User: What surface does this minibinder cover on its target, cytochrome c oxidase assembly factor 6 homolog from Endopterygota?

Target: MSFPSKEERLNCWGSRDKYWKCLDSKSETECKELRKQYEKFCSPQWVKHFDRKREYLKFKEKIEQEGDKSTINSPDDETNHQSKDIV

Starting binder: NKEIKEMLKEAEEVAEEYLKIKKTAKTKKDKELLKMLKDYFKHLMDAMLEDLKENGLEDSKEGKKIIKKMEKYWKKMQ

Computed backbone of the complex, before any changes:
């Protein structure tokens, strides 16, 4: 994995951040154009790393919100699936 | 280099969290978290080792230090 110059970092990290922000509220399909920009500015190796990092951060965020809870963490009226975390 | 130092710091934090949780892991969710932490640490370790190799820094003082630290954590996480 090559480490980028300052300009490359700004463009790659910036496009990553825009894509990640889109994914927080929208589907991958809806964020397709931002994904293209992200892949344009970041090397494939950095894209692989950042995709993996986002998965990690989202999982960690979910665990921290649930804290000390077991696998049963929903209130009675929220026994629905949590599909919005998948986007 | 700044980016590899940042990645090393992240790897250390992930490993330390793994080792802390491993001591008290009981639930299925704890086991899932441990797997995620271990897999992510492996990813970070592989990325740093690949960078050192591509730049011919495996045998440098800084490179050897990084490799030794990563191997030490990885061994503890097995």

Advisor: It covers a helical face where the target's aromatic W46, H49, Y56 and F59 lie among the basic R52 and K53, and it extends to R9 and the loop around F3. Binder helices 1 and 2 make most of the contacts. Every structure and outcome here comes from a computational prediction, with nothing measured at the bench.

User: How does a variant with N1L, Y40K and D51F fare?

Advisor: Predicted binding is weaker, so the starting design stays. Originally, binder N1 and D51 touch target F3, while Y40 in helix 2 rests against target R52, K53 and Y56. A lysine could be repelled by those basic neighbors, but the variant cannot be placed reliably, and no single substitution can be blamed.

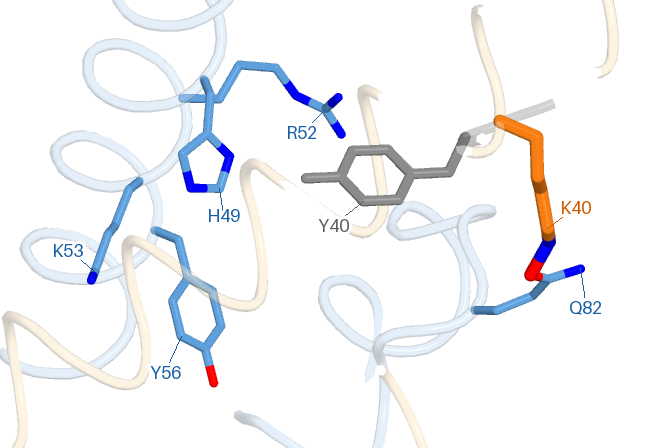
Y40K near target H49, R52, K53 and Y56, with the old side chain gray, the new one orange and target residues blue. These views use one predicted model apiece and draw its polar contacts as dashes; the text goes by what most predictions agree on, which may be fewer bonds.

User: What about V14L?

Advisor: It scores far above the start and becomes the best design so far. In helix 1, the valine only grazes target Y56 and the leucine has no consistent target contact, so direct contacts don't explain the gain. The binder shifts, bringing its M7 to target W13, its E32 to target F59 and its E17 into a hydrogen bond with target Y56, while some contacts with target H49 go. The larger side chain may act through that repositioning.

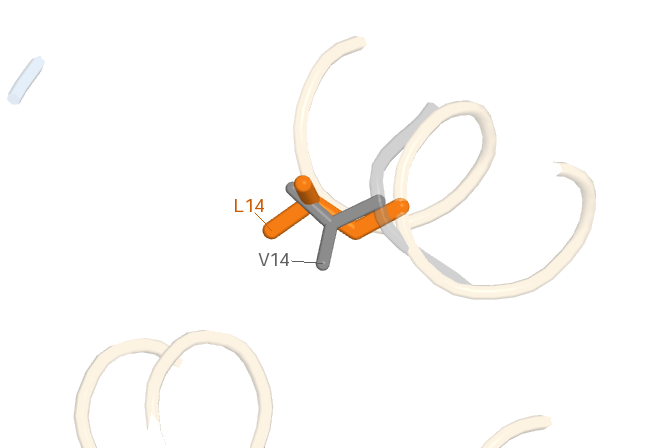
V14L, with the old binder overlaid on the new pose and no target residue near enough to draw.

User: And L8F?

Advisor: The modelled interaction gets much weaker, and L8 stays. This helix 1 leucine has no regular partner on the target, and the variant's placement is uncertain. The bulkier ring might disturb the binder's own packing.

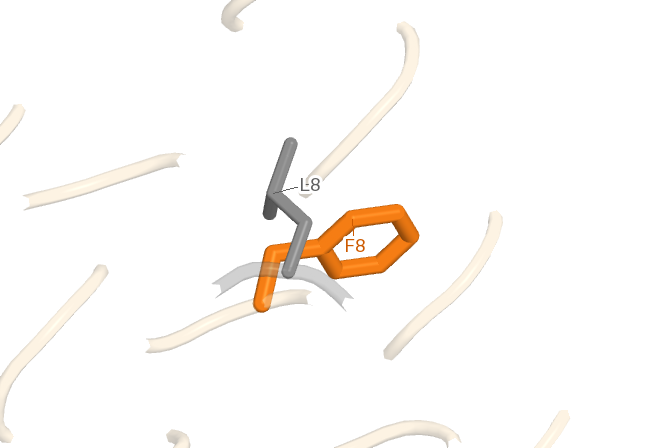
L8F, with no target residue near enough to draw.

User: What do E32Q, D39N and E50Y do together?

Advisor: They are predicted to stabilize the complex, and all are carried forward. These helix 2 positions keep their respective target partners, F59, R52 and Q45. Each loses a negative charge, and the tyrosine offers a broader packing surface, but the unchanged contacts leave the cause open.

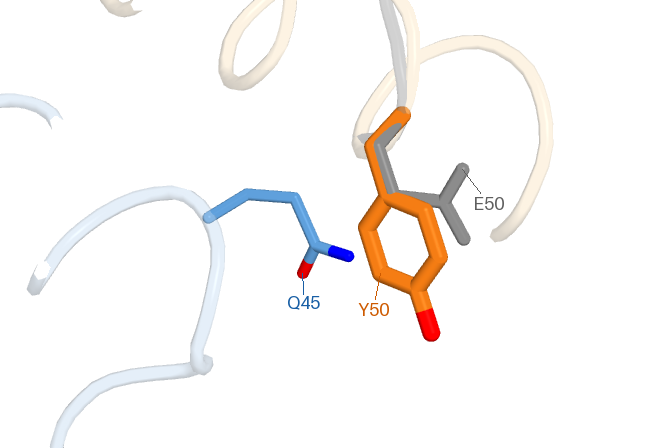
E50Y beside target Q45.

User: How about L44E, D51E, L52F and N55D?

Advisor: This variant is far inferior by the score and is dropped. Binder position 44 keeps target H49 but loses W46, and position 52 loses target F3, while positions 51 and 55 retain their partners. Trading hydrophobic contact for added charge near these aromatic rings is a plausible cost.

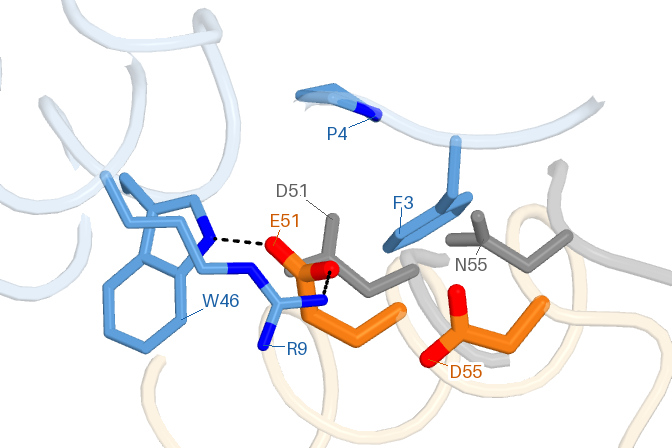
D51E and N55D with target F3, P4, R9 and W46.

User: What happens with E3M, L33F, D51L and E54Q?

Advisor: Predicted binding is stronger, making this the best design so far. In helix 1, binder M3 gives up the glutamate's salt bridge to target R9 and nestles among P4, R9, W13, W46 and V87. In helix 2, F33 adds target I63 to Y56 and F59. Binder L51 loses a hydrogen bond to target W46 but touches F3, P4 and W46, and binder Q54 reaches target F3. Broader nonpolar coverage probably helps, though the pose also moves and the credit belongs to the set.

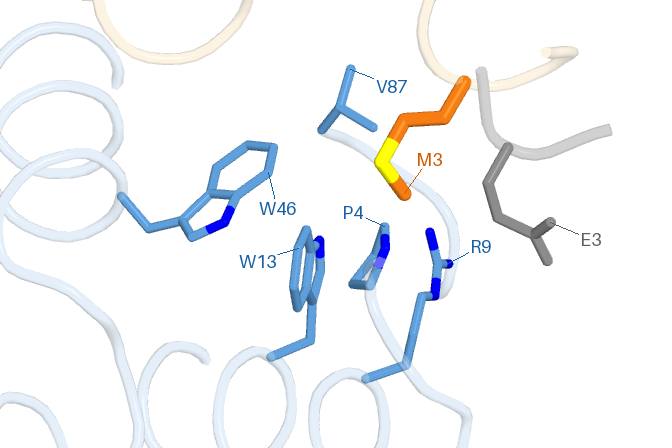
E3M among target P4, R9, W13, W46 and V87.

User: And M36L, Y50E and L51M?

Advisor: They are predicted to destabilize the complex greatly and are not kept. Binder position 36 exchanges target Y56 for E55, position 50 loses target S43 and W46, and position 51 loses target P4. Helix 2 seems to cover the target's rings less well.

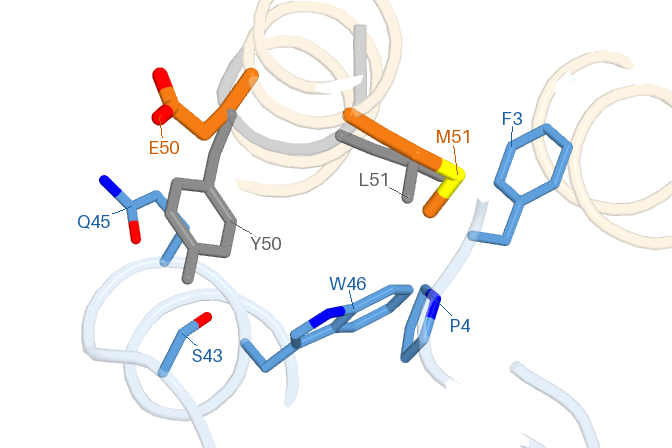
L51M and Y50E with target F3, P4, S43, Q45 and W46.

User: What does A47I do alone?

Advisor: It scores far below the best design so far. Binder A47 in helix 2 sits against target W46 and H49, whereas isoleucine touches only H49. Farther away, binder E17 and F33 lose contact with target Y56. The branched side chain may be too large to let the helix sit as before.

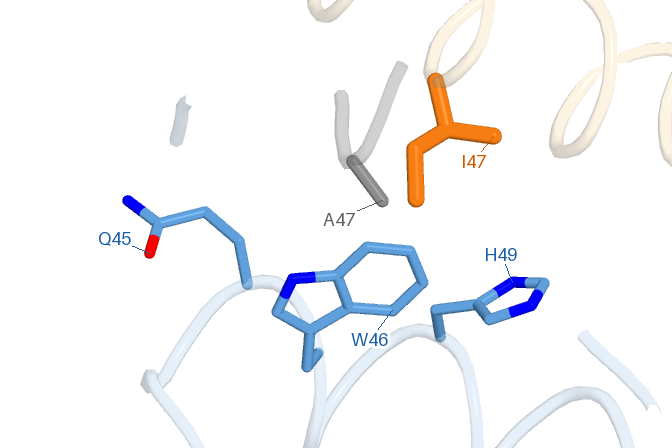
A47I next to target Q45, W46 and H49.

User: And Q54R?

Advisor: Predicted binding is much weaker, so Q54 remains. The glutamine lies against target F3, while arginine merely brushes target M1 and S2. Binder N55 also loses its hydrogen bond to the target F3 backbone, suggesting that the long, charged side chain unsettles the fit along this loop.

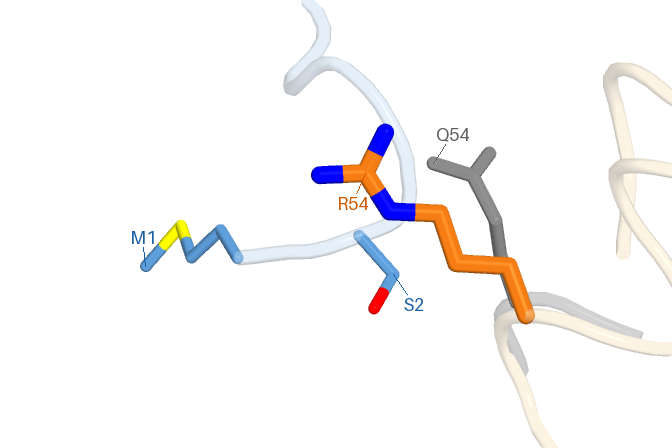
Q54R near target M1 and S2, with the old binder overlaid on the new pose.

User: What about E10Y?

Advisor: By the score it is far inferior, and E10 stays. This helix 1 glutamate forms a salt bridge with target K53, which a neutral tyrosine cannot replace. That loss is a likely reason, though the variant has no dependable pose to confirm it.

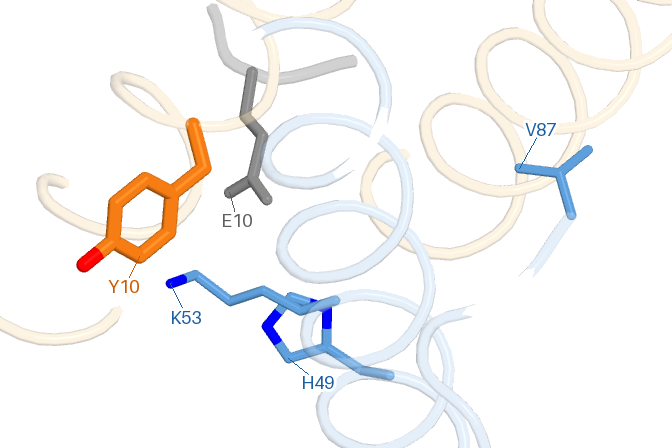
E10Y with target H49, K53 and V87.

User: How does Y50S do?

Advisor: The modelled interaction gets far weaker, so the tyrosine is retained. Binder Y50 spans target S43, Q45 and W46, but serine reaches only Q45. Binder L51 also loses target W46. The large ring appears to supply coverage and support its neighbor's packing.

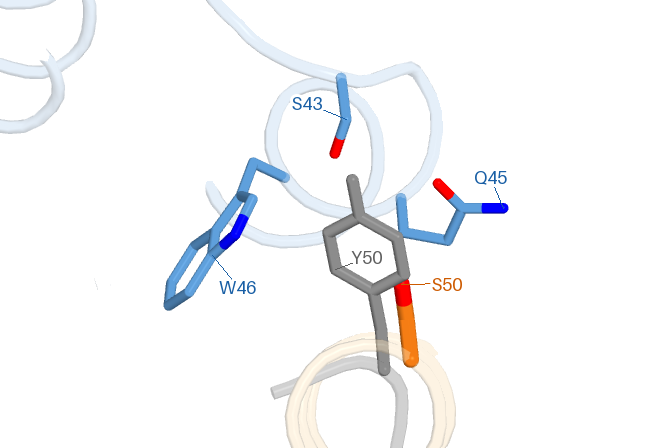
Y50S beside target S43, Q45 and W46.

User: What comes of E10R, F33Y, N39E and L51Y?

Advisor: The variant falls far below the best design so far in score. Its placement is unreliable, so the new contacts are unknown. E10R puts a positive charge where the binder pairs with target K53, while F33Y and L51Y add hydroxyls at largely nonpolar contacts. Any of these might hurt, as might changing binder N39, which only skims target R52.

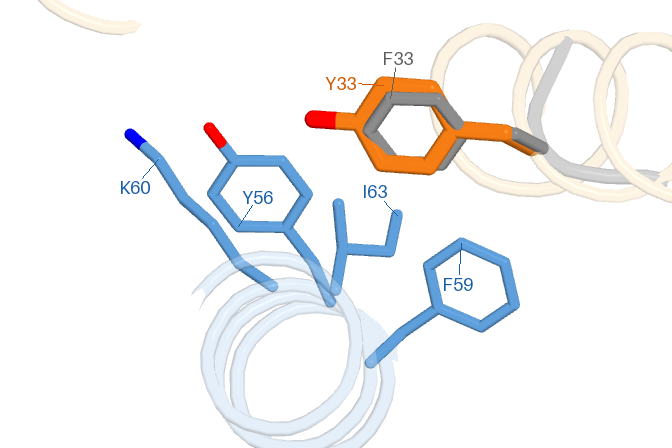
F33Y with target Y56, F59, K60 and I63, the variant overlaid on the earlier design's pose.

User: And M7L, F33L, H43R and L44Y?

Advisor: This set is predicted to destabilize the complex severely and is discarded. Beforehand, binder M7 touches target W46 and V87, binder F33 meets target Y56, F59 and I63, and binder H43 and L44 share target H49. An arginine at 43 could be repelled by target K48 and R52, but no trustworthy pose emerges to test that idea.

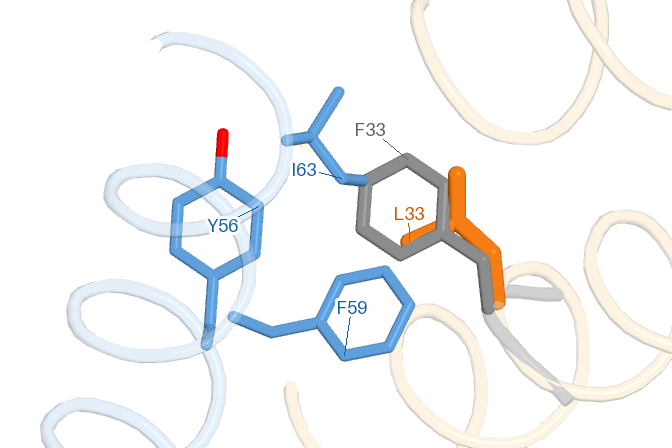
F33L with target Y56, F59 and I63, the variant overlaid on the earlier design's pose.

User: What does E6I do?

Advisor: It makes predicted binding much weaker, so E6 is kept. This helix 1 glutamate hardly reaches target V87, and the variant's position on the target is unresolved. The contacts don't account for so large a drop.

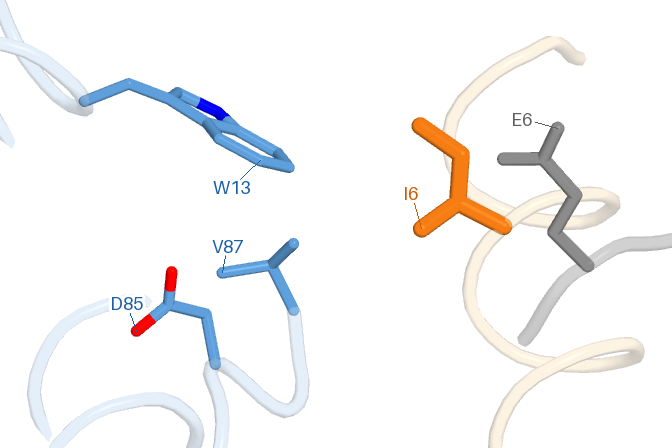
E6I near target W13, D85 and V87.

User: How about M3E, M48F, Y50D and N55M?

Advisor: The combination is far inferior by the score and is set aside. Binder E3 regains the salt bridge with target R9 but loses methionine's other partners. Binder D50 makes only glancing contact, M55 lacks the hydrogen bond to the target F3 backbone, and position 48 has no stable target contact either way. The restored charge pair apparently cannot offset the other changes.

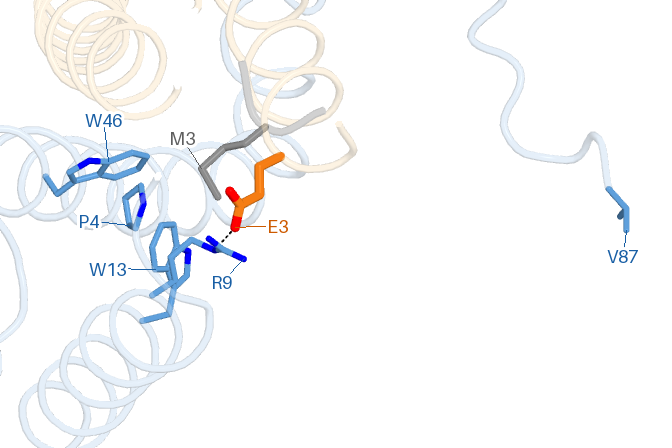
M3E among target P4, R9, W13, W46 and V87.

User: And E17L, H43A and N55L?

Advisor: The modelled interaction gets weaker, and none is adopted. The leucines remove hydrogen bonds from binder E17 to target Y56 and from binder N55 to the target F3 backbone. Binder A43 still touches target K48, H49 and R52. The missing bonds may explain the decline, though neither is tested alone.

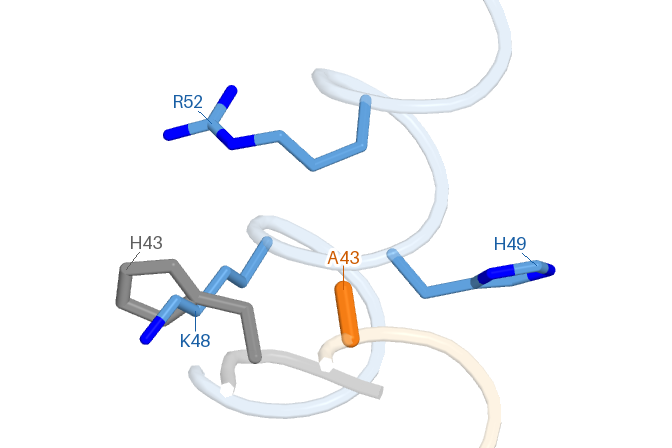
H43A against target K48, H49 and R52.

User: Which design is best overall?

Advisor: It combines E3M, V14L, E32Q, L33F, D39N, E50Y, D51L and E54Q. It scores far above the start, and its interface is predicted with confidence.

Final binder: NKMIKEMLKEAEELAEEYLKIKKTAKTKKDKQFLKMLKNYFKHLMDAMLYLLKQNGLEDSKEGKKIIKKMEKYWKKMQ

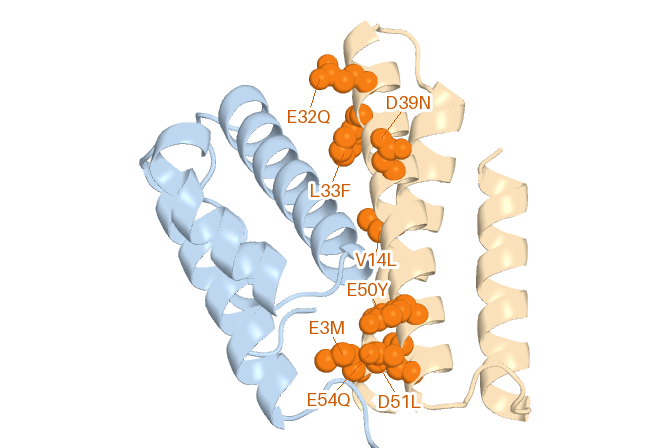
The whole final complex, with the target pale blue, the binder pale orange and side chains that differ from the start as orange spheres.

User: What does this target want from a binder?

Advisor: The predictions favor broad hydrophobic coverage of its aromatic residues. Binder M3, M7, Y50 and L51 surround target W46, with L51 also on F3. Binder L14, F33, M36, L37 and Y40 gather around target Y56, with F33 and M36 extending to F59. Between these patches, binder H43, L44 and A47 cover target H49.

Single substitutions support leucine over valine at binder position 14, a small side chain at 47, a large aromatic at 50, an acid at 10 facing target K53, and glutamine over arginine at 54. Evidence for methionine at 3, phenylalanine at 33, leucine at 51 and hydrogen-bonding side chains at 17 and 55 comes only from combined changes.

The predictions argue against crowding position 47, shrinking 50, breaking the salt bridge at 10 or, less certainly, putting charges in place of packing residues. They also disfavor E6I and L8F, even though those binder positions have little or no contact with the target in the best design.